# Redesigning a minibinder against an Acidobacteriota response regulator

The target is a two-component system response regulator from an Acidobacteriota bacterium, possibly just one domain of it.

Target sequence: MKILVVDDDPAMLIVAALALEKIGGHEVLQAQDGAEAIQCAKEKRPDAILMDMVMPDLDGPDVLEKLRAHEETGQIPVIFHTAKNSPSDVRSMLALGAKGVIGKPFDPLMLPGEIARILQS

Starting binder: DRKRTLKRLLKIAIEILLMILESMAEKDGDDDFEEIIEMFRRYKNEDEYEEAIKEVLRFLEKYPDPYTSSVIEFIEHVLDEVEREQ

Predicted complex (target, then binder):
């Protein structure tokens, strides 16, 4: 698959990309902010987006809303990647239209399997 | 900047290894896991993070199953990213 990873922490992008590429065998695109994520989604048409909930300018919910507003990107499944993963937080993210939630810290060896399970549900 | 990113990579690697070591210690009653976890948590000098990680990787080599081998290989990839920036 082609997966867009969005996180304002460059080190997290590297770690997630290593896990998805080396363990999952995926093609990984990286974006460090919401504007970059939206543009990359329009241009590259990823199969899924793994996106941080908290970003300084355009946070995860804002990016999700903007993606849903365009026909080209409105169907791309979005998985939030967040330290805020209480049952209440998860319900809120699903209500926003996220396909699923993956907590931080994550096991990089399990990350590709967690994404696959979420996308199949 | 680059130096901050490299320190973040090492800190993320430490967090991953701690999570995995704690999981292994829970399943295995070997006191050596508790000792390595405690030693690893005592590192506070960022200049020593890389050596501390390597020490944990050498410890994990005593457990040659597919999961542990994959953990070692993954963390070695993270360390390679750190070395590329030096």

Every structure and every effect on binding described here was computed, not measured.

## Round 1

With Leu9→Thr + Lys11→Leu + Met19→Arg, predicted affinity fell sharply. In helix 1 of the binder, Leu9 had rested against the target's Ala11 and Ile14, and Met19 against its Phe106 and Asp107, while Lys11 had no regular partner. The variant could not be placed reliably on the target, and no single swap could be blamed. The starting design remained the template, the best design so far and the basis for the next round.

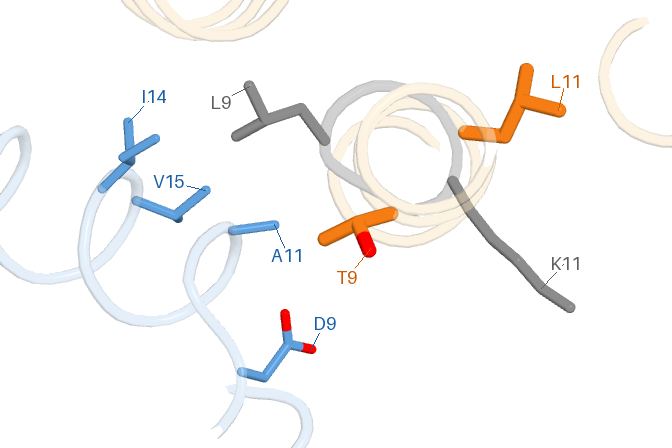
Leu9→Thr + Lys11→Leu overlaid on the template's pose near target Asp9, Ala11, Ile14 and Val15, with old side chains gray, new ones orange and target residues blue. In every panel, a dashed line is a polar contact in that particular model; the text follows the consensus of the predictions, so the two can differ.

## Round 2

Asp30→Val + Leu57→Arg + Glu85→Arg was predicted to be very damaging and was discarded. None of these binder positions had kept in touch with the target, so the contacts did not explain the loss of a credible binding mode. A charge replacing Leu57 in helix 3 may have disturbed the binder's own fold.

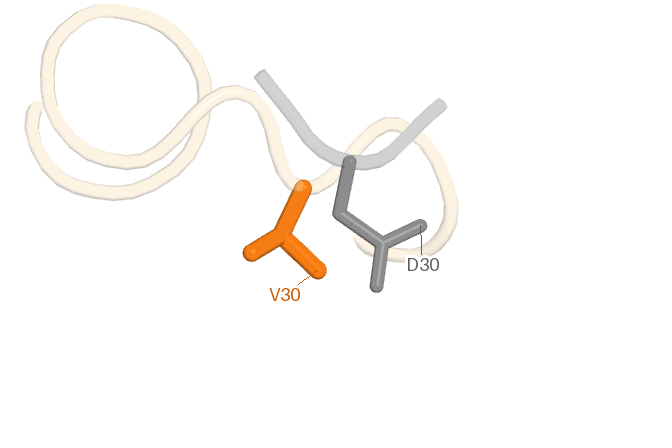
Asp30→Val overlaid on the template's pose, with no target residue near enough to show.

## Round 3

Phe74→Tyr was predicted to bind far worse, and the template kept its phenylalanine. That ring projected from helix 4 into a hydrophobic patch formed by the target's Val15, Leu18, Ala19 and Pro108. Tyrosine adds only a hydroxyl, yet it left the binder's position uncertain. I suspect the site had neither room nor a hydrogen-bonding partner for that group.

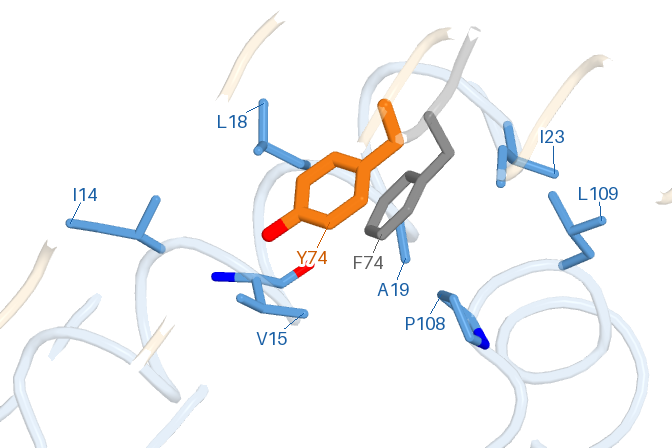
Phe74→Tyr overlaid on the template's pose among target Val15, Leu18, Ala19, Pro108 and their neighbors.

## Round 4

Predicted affinity fell with Ile16→Val, which was not kept. Both side chains reached from helix 1 to the target's Pro108. Valine is one carbon smaller, so it probably covered the proline ring less completely.

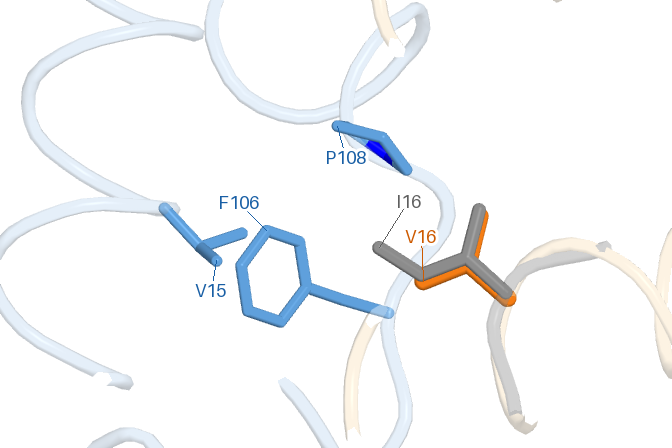
Ile16→Val beside target Val15, Phe106 and Pro108.

## Round 5

Leu9→Ile + Ile16→Arg + Val78→Ile was predicted to destabilize the complex severely, leaving the template unchanged. Leu9 had lain on the target's Ala11 and Ile14, Ile16 on its Pro108, and Val78 had only grazed its Leu18. No dependable model of the new complex emerged. A charge against the nonpolar proline was the likeliest problem, though it was not tested alone.

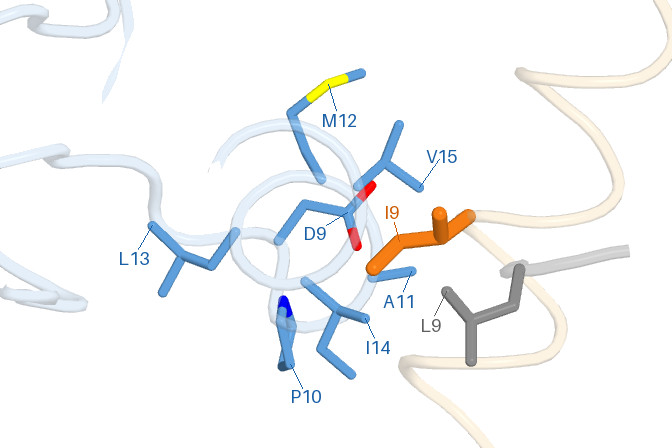
Leu9→Ile overlaid on the template's pose, facing the target stretch from Asp9 to Val15.

## Round 6

Predicted affinity rose with Ile16→Phe + Ser23→Asn + His77→Ile, and this variant became the template. Where Ile16 had met only the target's Pro108, Phe16 spread across Asp107, Pro108 and Leu109. Ile77 kept the histidine's partners, target Leu18 and Lys22, but offered them a wholly nonpolar surface. Position 23 stayed out of the interface.

Nearby, the binder's Phe74 gained target Leu109, its Leu9 traded target Ala11 for Val15, and its Glu81 slipped off target Ile14. Broader hydrophobic coverage was a plausible reason for the gain, but the three swaps had to share the credit.

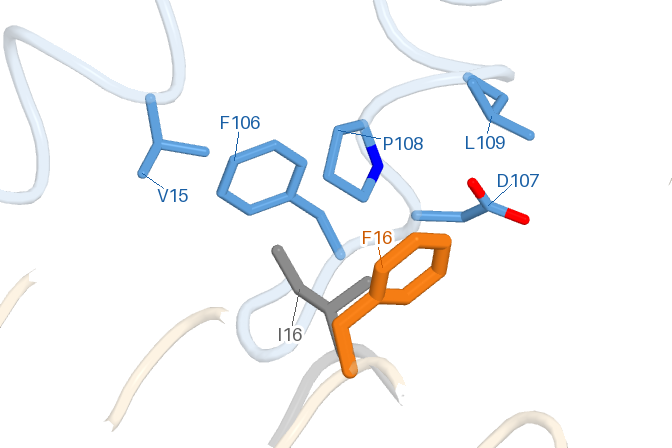
Ile16→Phe next to target Val15 and the loop from Phe106 to Leu109.

## Round 7

Ile12→Gln was predicted to bind worse and was dropped. In helix 1, the isoleucine had nestled among the target's Ala11, Met12 and Val15, whereas glutamine held only Val15. The binder's Thr5 also lost target Ala11, and its Leu9 lost Val15. A flexible amide seemed a poor match for this greasy surface.

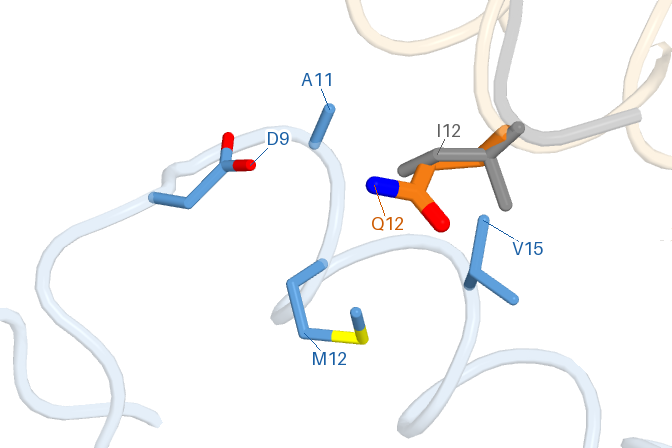
Ile12→Gln near target Asp9, Ala11, Met12 and Val15.

## Round 8

Arg8→Asp + Tyr67→Asn + Glu81→Asp lowered predicted affinity drastically, so the template stood. Arg8 had formed a salt bridge with the target's Asp9. Tyr67, in helix 4, had hydrogen-bonded to target Asp107 while leaning on Leu109, and Glu81 had been peripheral. The variant found no convincing position. Setting one carboxylate against another and removing the tyrosine ring could each have contributed.

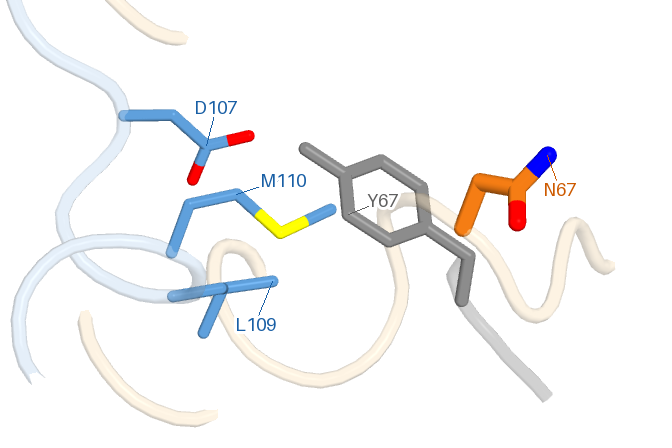
Tyr67→Asn overlaid on the template's pose by target Asp107, Leu109 and Met110.

## Round 9

Tyr67→Phe was predicted to be highly damaging and was rejected. Without the hydroxyl, the hydrogen bond to the target's Asp107 disappeared and the ring only brushed Leu109. The binder's Ser70 lost its hold on that leucine too. The hydrogen bond appeared to anchor this end of helix 4 against the target loop.

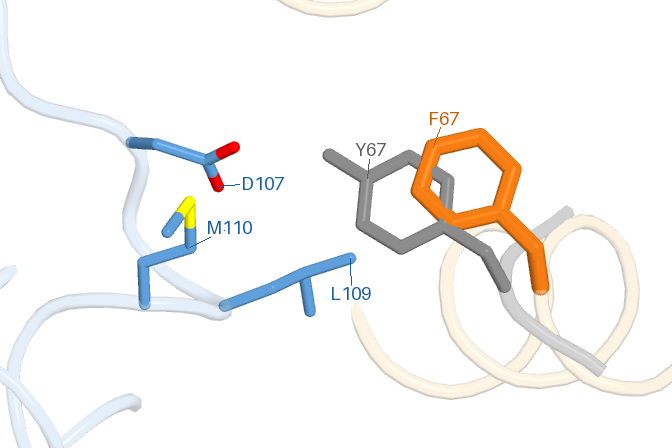
Tyr67→Phe with target Asp107, Leu109 and Met110.

## Round 10

For Thr5→Met + Phe16→His, predicted affinity dropped steeply, and neither swap was retained. Thr5 had sat against the target's Pro10 and Ala11, and Phe16 along Asp107 to Leu109. The new arrangement was too uncertain to interpret. Histidine may have been too polar for the loop, or methionine too long for the threonine's place.

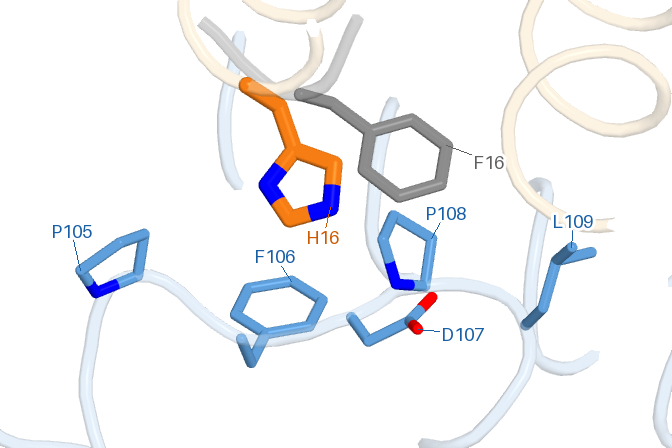
Phe16→His alongside target Pro105 through Leu109.

## Round 11

Phe74→Met was predicted to destabilize the complex greatly, and phenylalanine stayed. In this template the ring touched the target's Val15, Leu18, Ala19, Ile23, Pro108 and Leu109, bridging a helix and a loop. Methionine is also hydrophobic, but gave no trustworthy complex. Taken with round 3, this suggested that the pocket needed the shape of a flat, rigid, unsubstituted ring.

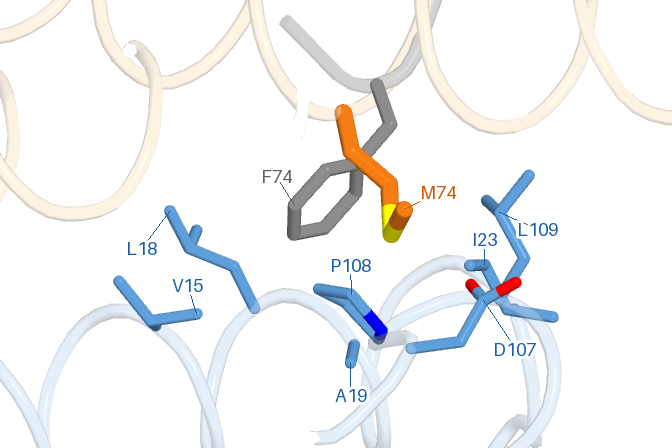
Phe74→Met overlaid on the template's pose amid target Val15, Leu18, Ala19, Ile23, Pro108 and Leu109.

## Round 12

The pair Phe16→Tyr + Ser70→Ile was predicted to bind much worse and was set aside. Phe16 and Ser70 had both touched the target's Leu109, from helices 1 and 4 respectively. Enlarging both may have crowded that leucine, but without a well-defined binding mode I could not separate their effects.

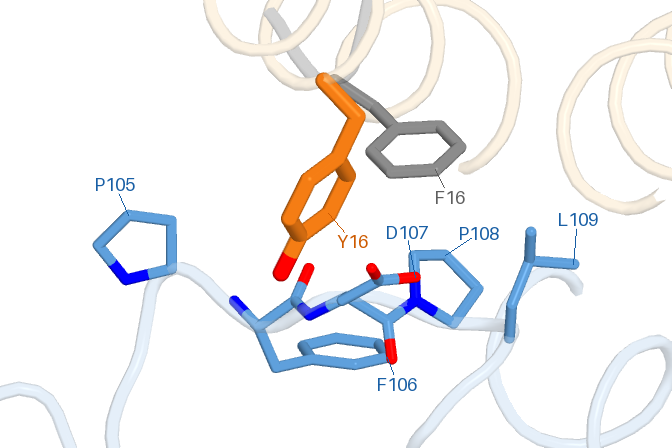
Phe16→Tyr overlaid on the template's pose against target Pro105 through Leu109.

## Round 13

Ile12→Leu + Phe16→Lys + Met19→Arg caused a large fall in predicted affinity, and the template was unchanged. Ile12 had covered the target's Ala11, Met12 and Val15, Phe16 its loop around Pro108, and Met19 its Asp107. Again the binder could not be positioned with confidence. As in round 5, a charge at position 16 was suspect, but other swaps came with it.

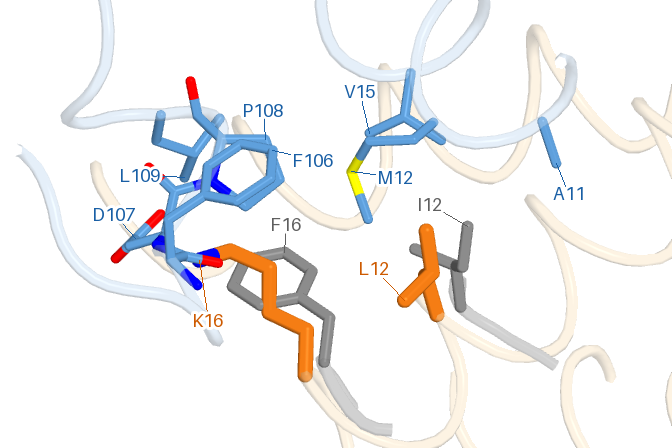
Phe16→Lys + Ile12→Leu overlaid on the template's pose near target Ala11, Met12, Val15 and Phe106 through Leu109.

## Round 14

Ile12→Tyr + Met19→Ile was predicted to be tolerated, with essentially no change in affinity, and was not adopted. Unlike the glutamine of round 7, Tyr12 preserved the packing on the target's Ala11, Met12 and Val15, and it added a hydrogen bond to Asp9. Ile19, however, lost the methionine's contact with target Asp107. A gain and a loss may have canceled, or both may have mattered little.

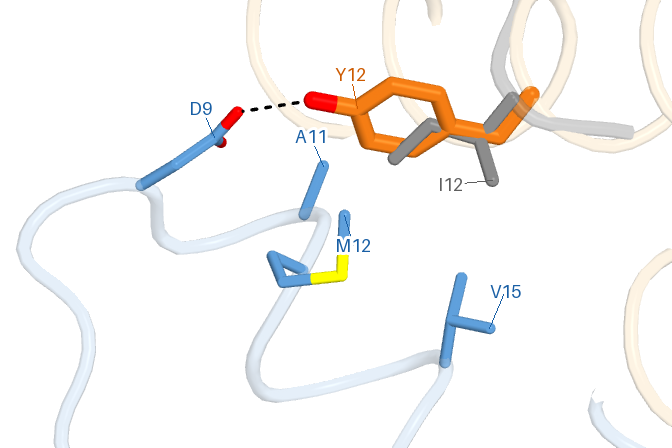
Ile12→Tyr among target Asp9, Ala11, Met12 and Val15.

## Round 15

Val71→Ala was predicted to stabilize the complex and entered the template. The valine had pressed on the target's Leu109 from helix 4, and alanine scarcely reached it. Meanwhile the binder's Tyr67 began to pack against target Asp107, already its hydrogen-bonding partner. Trimming the side chain probably let the helix settle more comfortably against the loop.

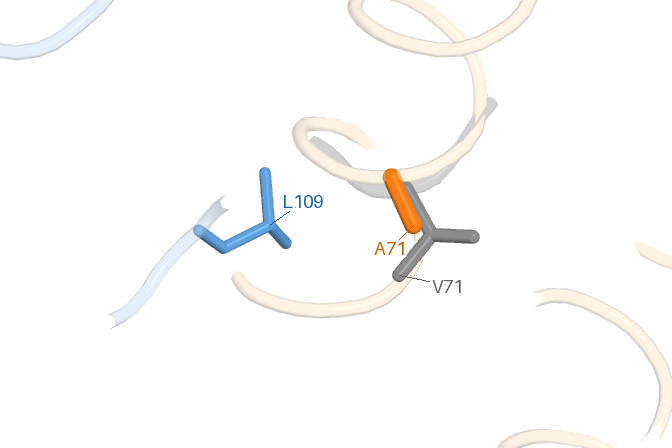
Val71→Ala opposite target Leu109.

## Round 16

Predicted affinity declined with Leu9→Ala, so leucine was kept. It had contacted the target's Ile14 and Val15, while alanine contacted Ala11 and Ile14. The binder's Thr5 and Leu6 picked up target Ile14, and its Ala13 picked up Val15. Farther along, though, its Phe16 lost target Asp107 and Leu109, and its Met19 lost Asp107. Helix 1 seemed to have tipped toward the target helix at the expense of the loop.

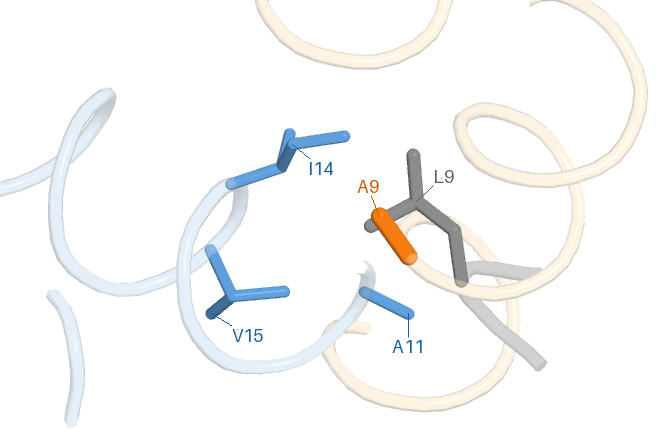
Leu9→Ala facing target Ala11, Ile14 and Val15.

## Round 17

Leu9→Thr + Met19→Arg was predicted to be advantageous and gave the next template. Thr9 only skimmed the target's Ala11, Ile14 and Val15. Arg19 exchanged the methionine's contact with target Asp107 for packing on Pro105 and a hydrogen bond to the backbone of Phe106. The binder's Phe16 lost Asp107 but kept Pro108 and Leu109.

Arginine suits an exposed loop because its long stem can pack while its tip donates hydrogen bonds, though its contribution was not isolated. Both swaps had appeared in round 1, and Met19→Arg in round 13, so the accompanying swaps or the different templates presumably accounted for those losses.

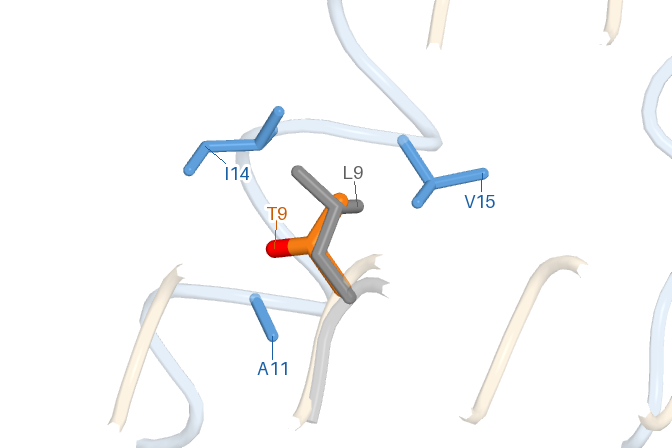
Leu9→Thr beside target Ala11, Ile14 and Val15.

## Round 18

Tyr63→Phe left predicted affinity about the same and was not carried forward. Neither ring at this binder loop position engaged the target consistently. The hydroxyl here, unlike that of Tyr67, had no target partner to lose.

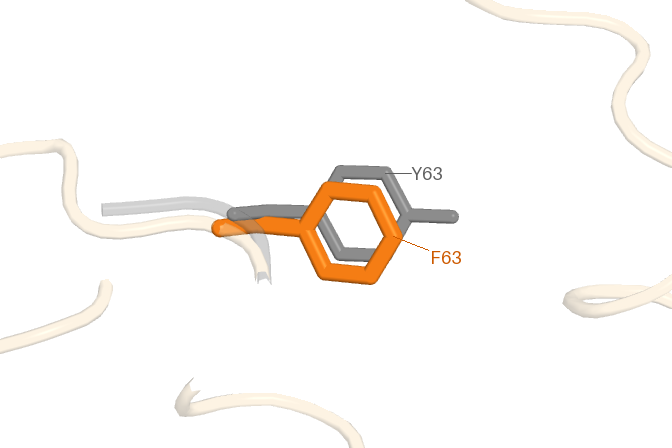
Tyr63→Phe, with no target residue close enough to draw.

## Round 19

Asp30→Val + Ser70→Pro was predicted to bind worse and was rejected. Loop position 30 remained clear of the target. Pro70 touched target Leu109 as serine had, but the binder's Phe74 lost that leucine. Proline lacks the backbone NH used in helical hydrogen bonds and may have distorted helix 4, although an indirect effect of Val30 could not be excluded.

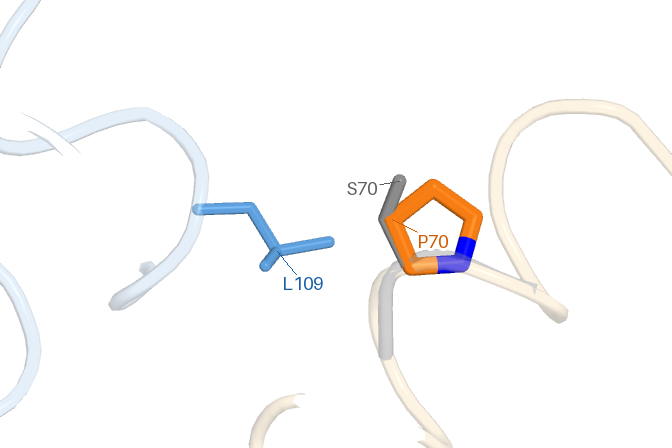
Ser70→Pro next to target Leu109.

## The final design

The round 17 template was the best overall, with a confidently modelled interface, and was predicted to bind far better than the starting design. It carried Leu9→Thr + Ile16→Phe + Met19→Arg + Ser23→Asn + Val71→Ala + His77→Ile.

Final binder: DRKRTLKRTLKIAIEFLLRILENMAEKDGDDDFEEIIEMFRRYKNEDEYEEAIKEVLRFLEKYPDPYTSSAIEFIEIVLDEVEREQ

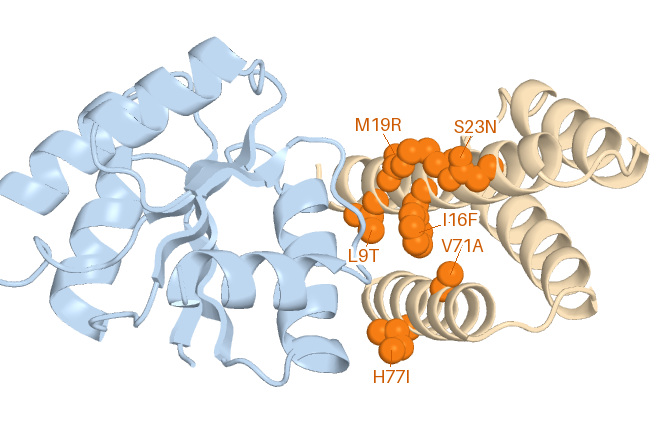
The whole final complex, with the target pale blue, the binder pale orange and side chains that differ from the start as orange spheres.

## What this target wants from a binder

The predictions favored a hydrophobic center spanning the target's Val15 helix and Pro108 loop. Binder position 74 needed phenylalanine, with neither tyrosine nor methionine able to stand in. Position 12 suited isoleucine, or possibly tyrosine, over glutamine. The best designs had Phe16 on target Pro108 and Leu109, and Ile77 on target Leu18 and Lys22. At position 16, valine was predicted to weaken binding, and polar or charged residues appeared only in combinations that scored poorly.

Around that center, the predictions favored well-placed polar groups, most clearly the hydroxyl of binder Tyr67 on target Asp107. The final design also paired Arg8 with target Asp9 and Arg19 with the backbone of target Phe106, while its Thr5 rested on target Pro10 and Ala11.

Opposite target Leu109, small side chains were favored: alanine at 71 and, less certainly, serine at 70. Position 9 accepted threonine alongside Arg19, but alanine alone lowered predicted affinity. The results argued against removing the Tyr67 hydroxyl or altering the Phe74 ring and, more tentatively, against an acid facing target Asp9 or bulk or proline at position 70.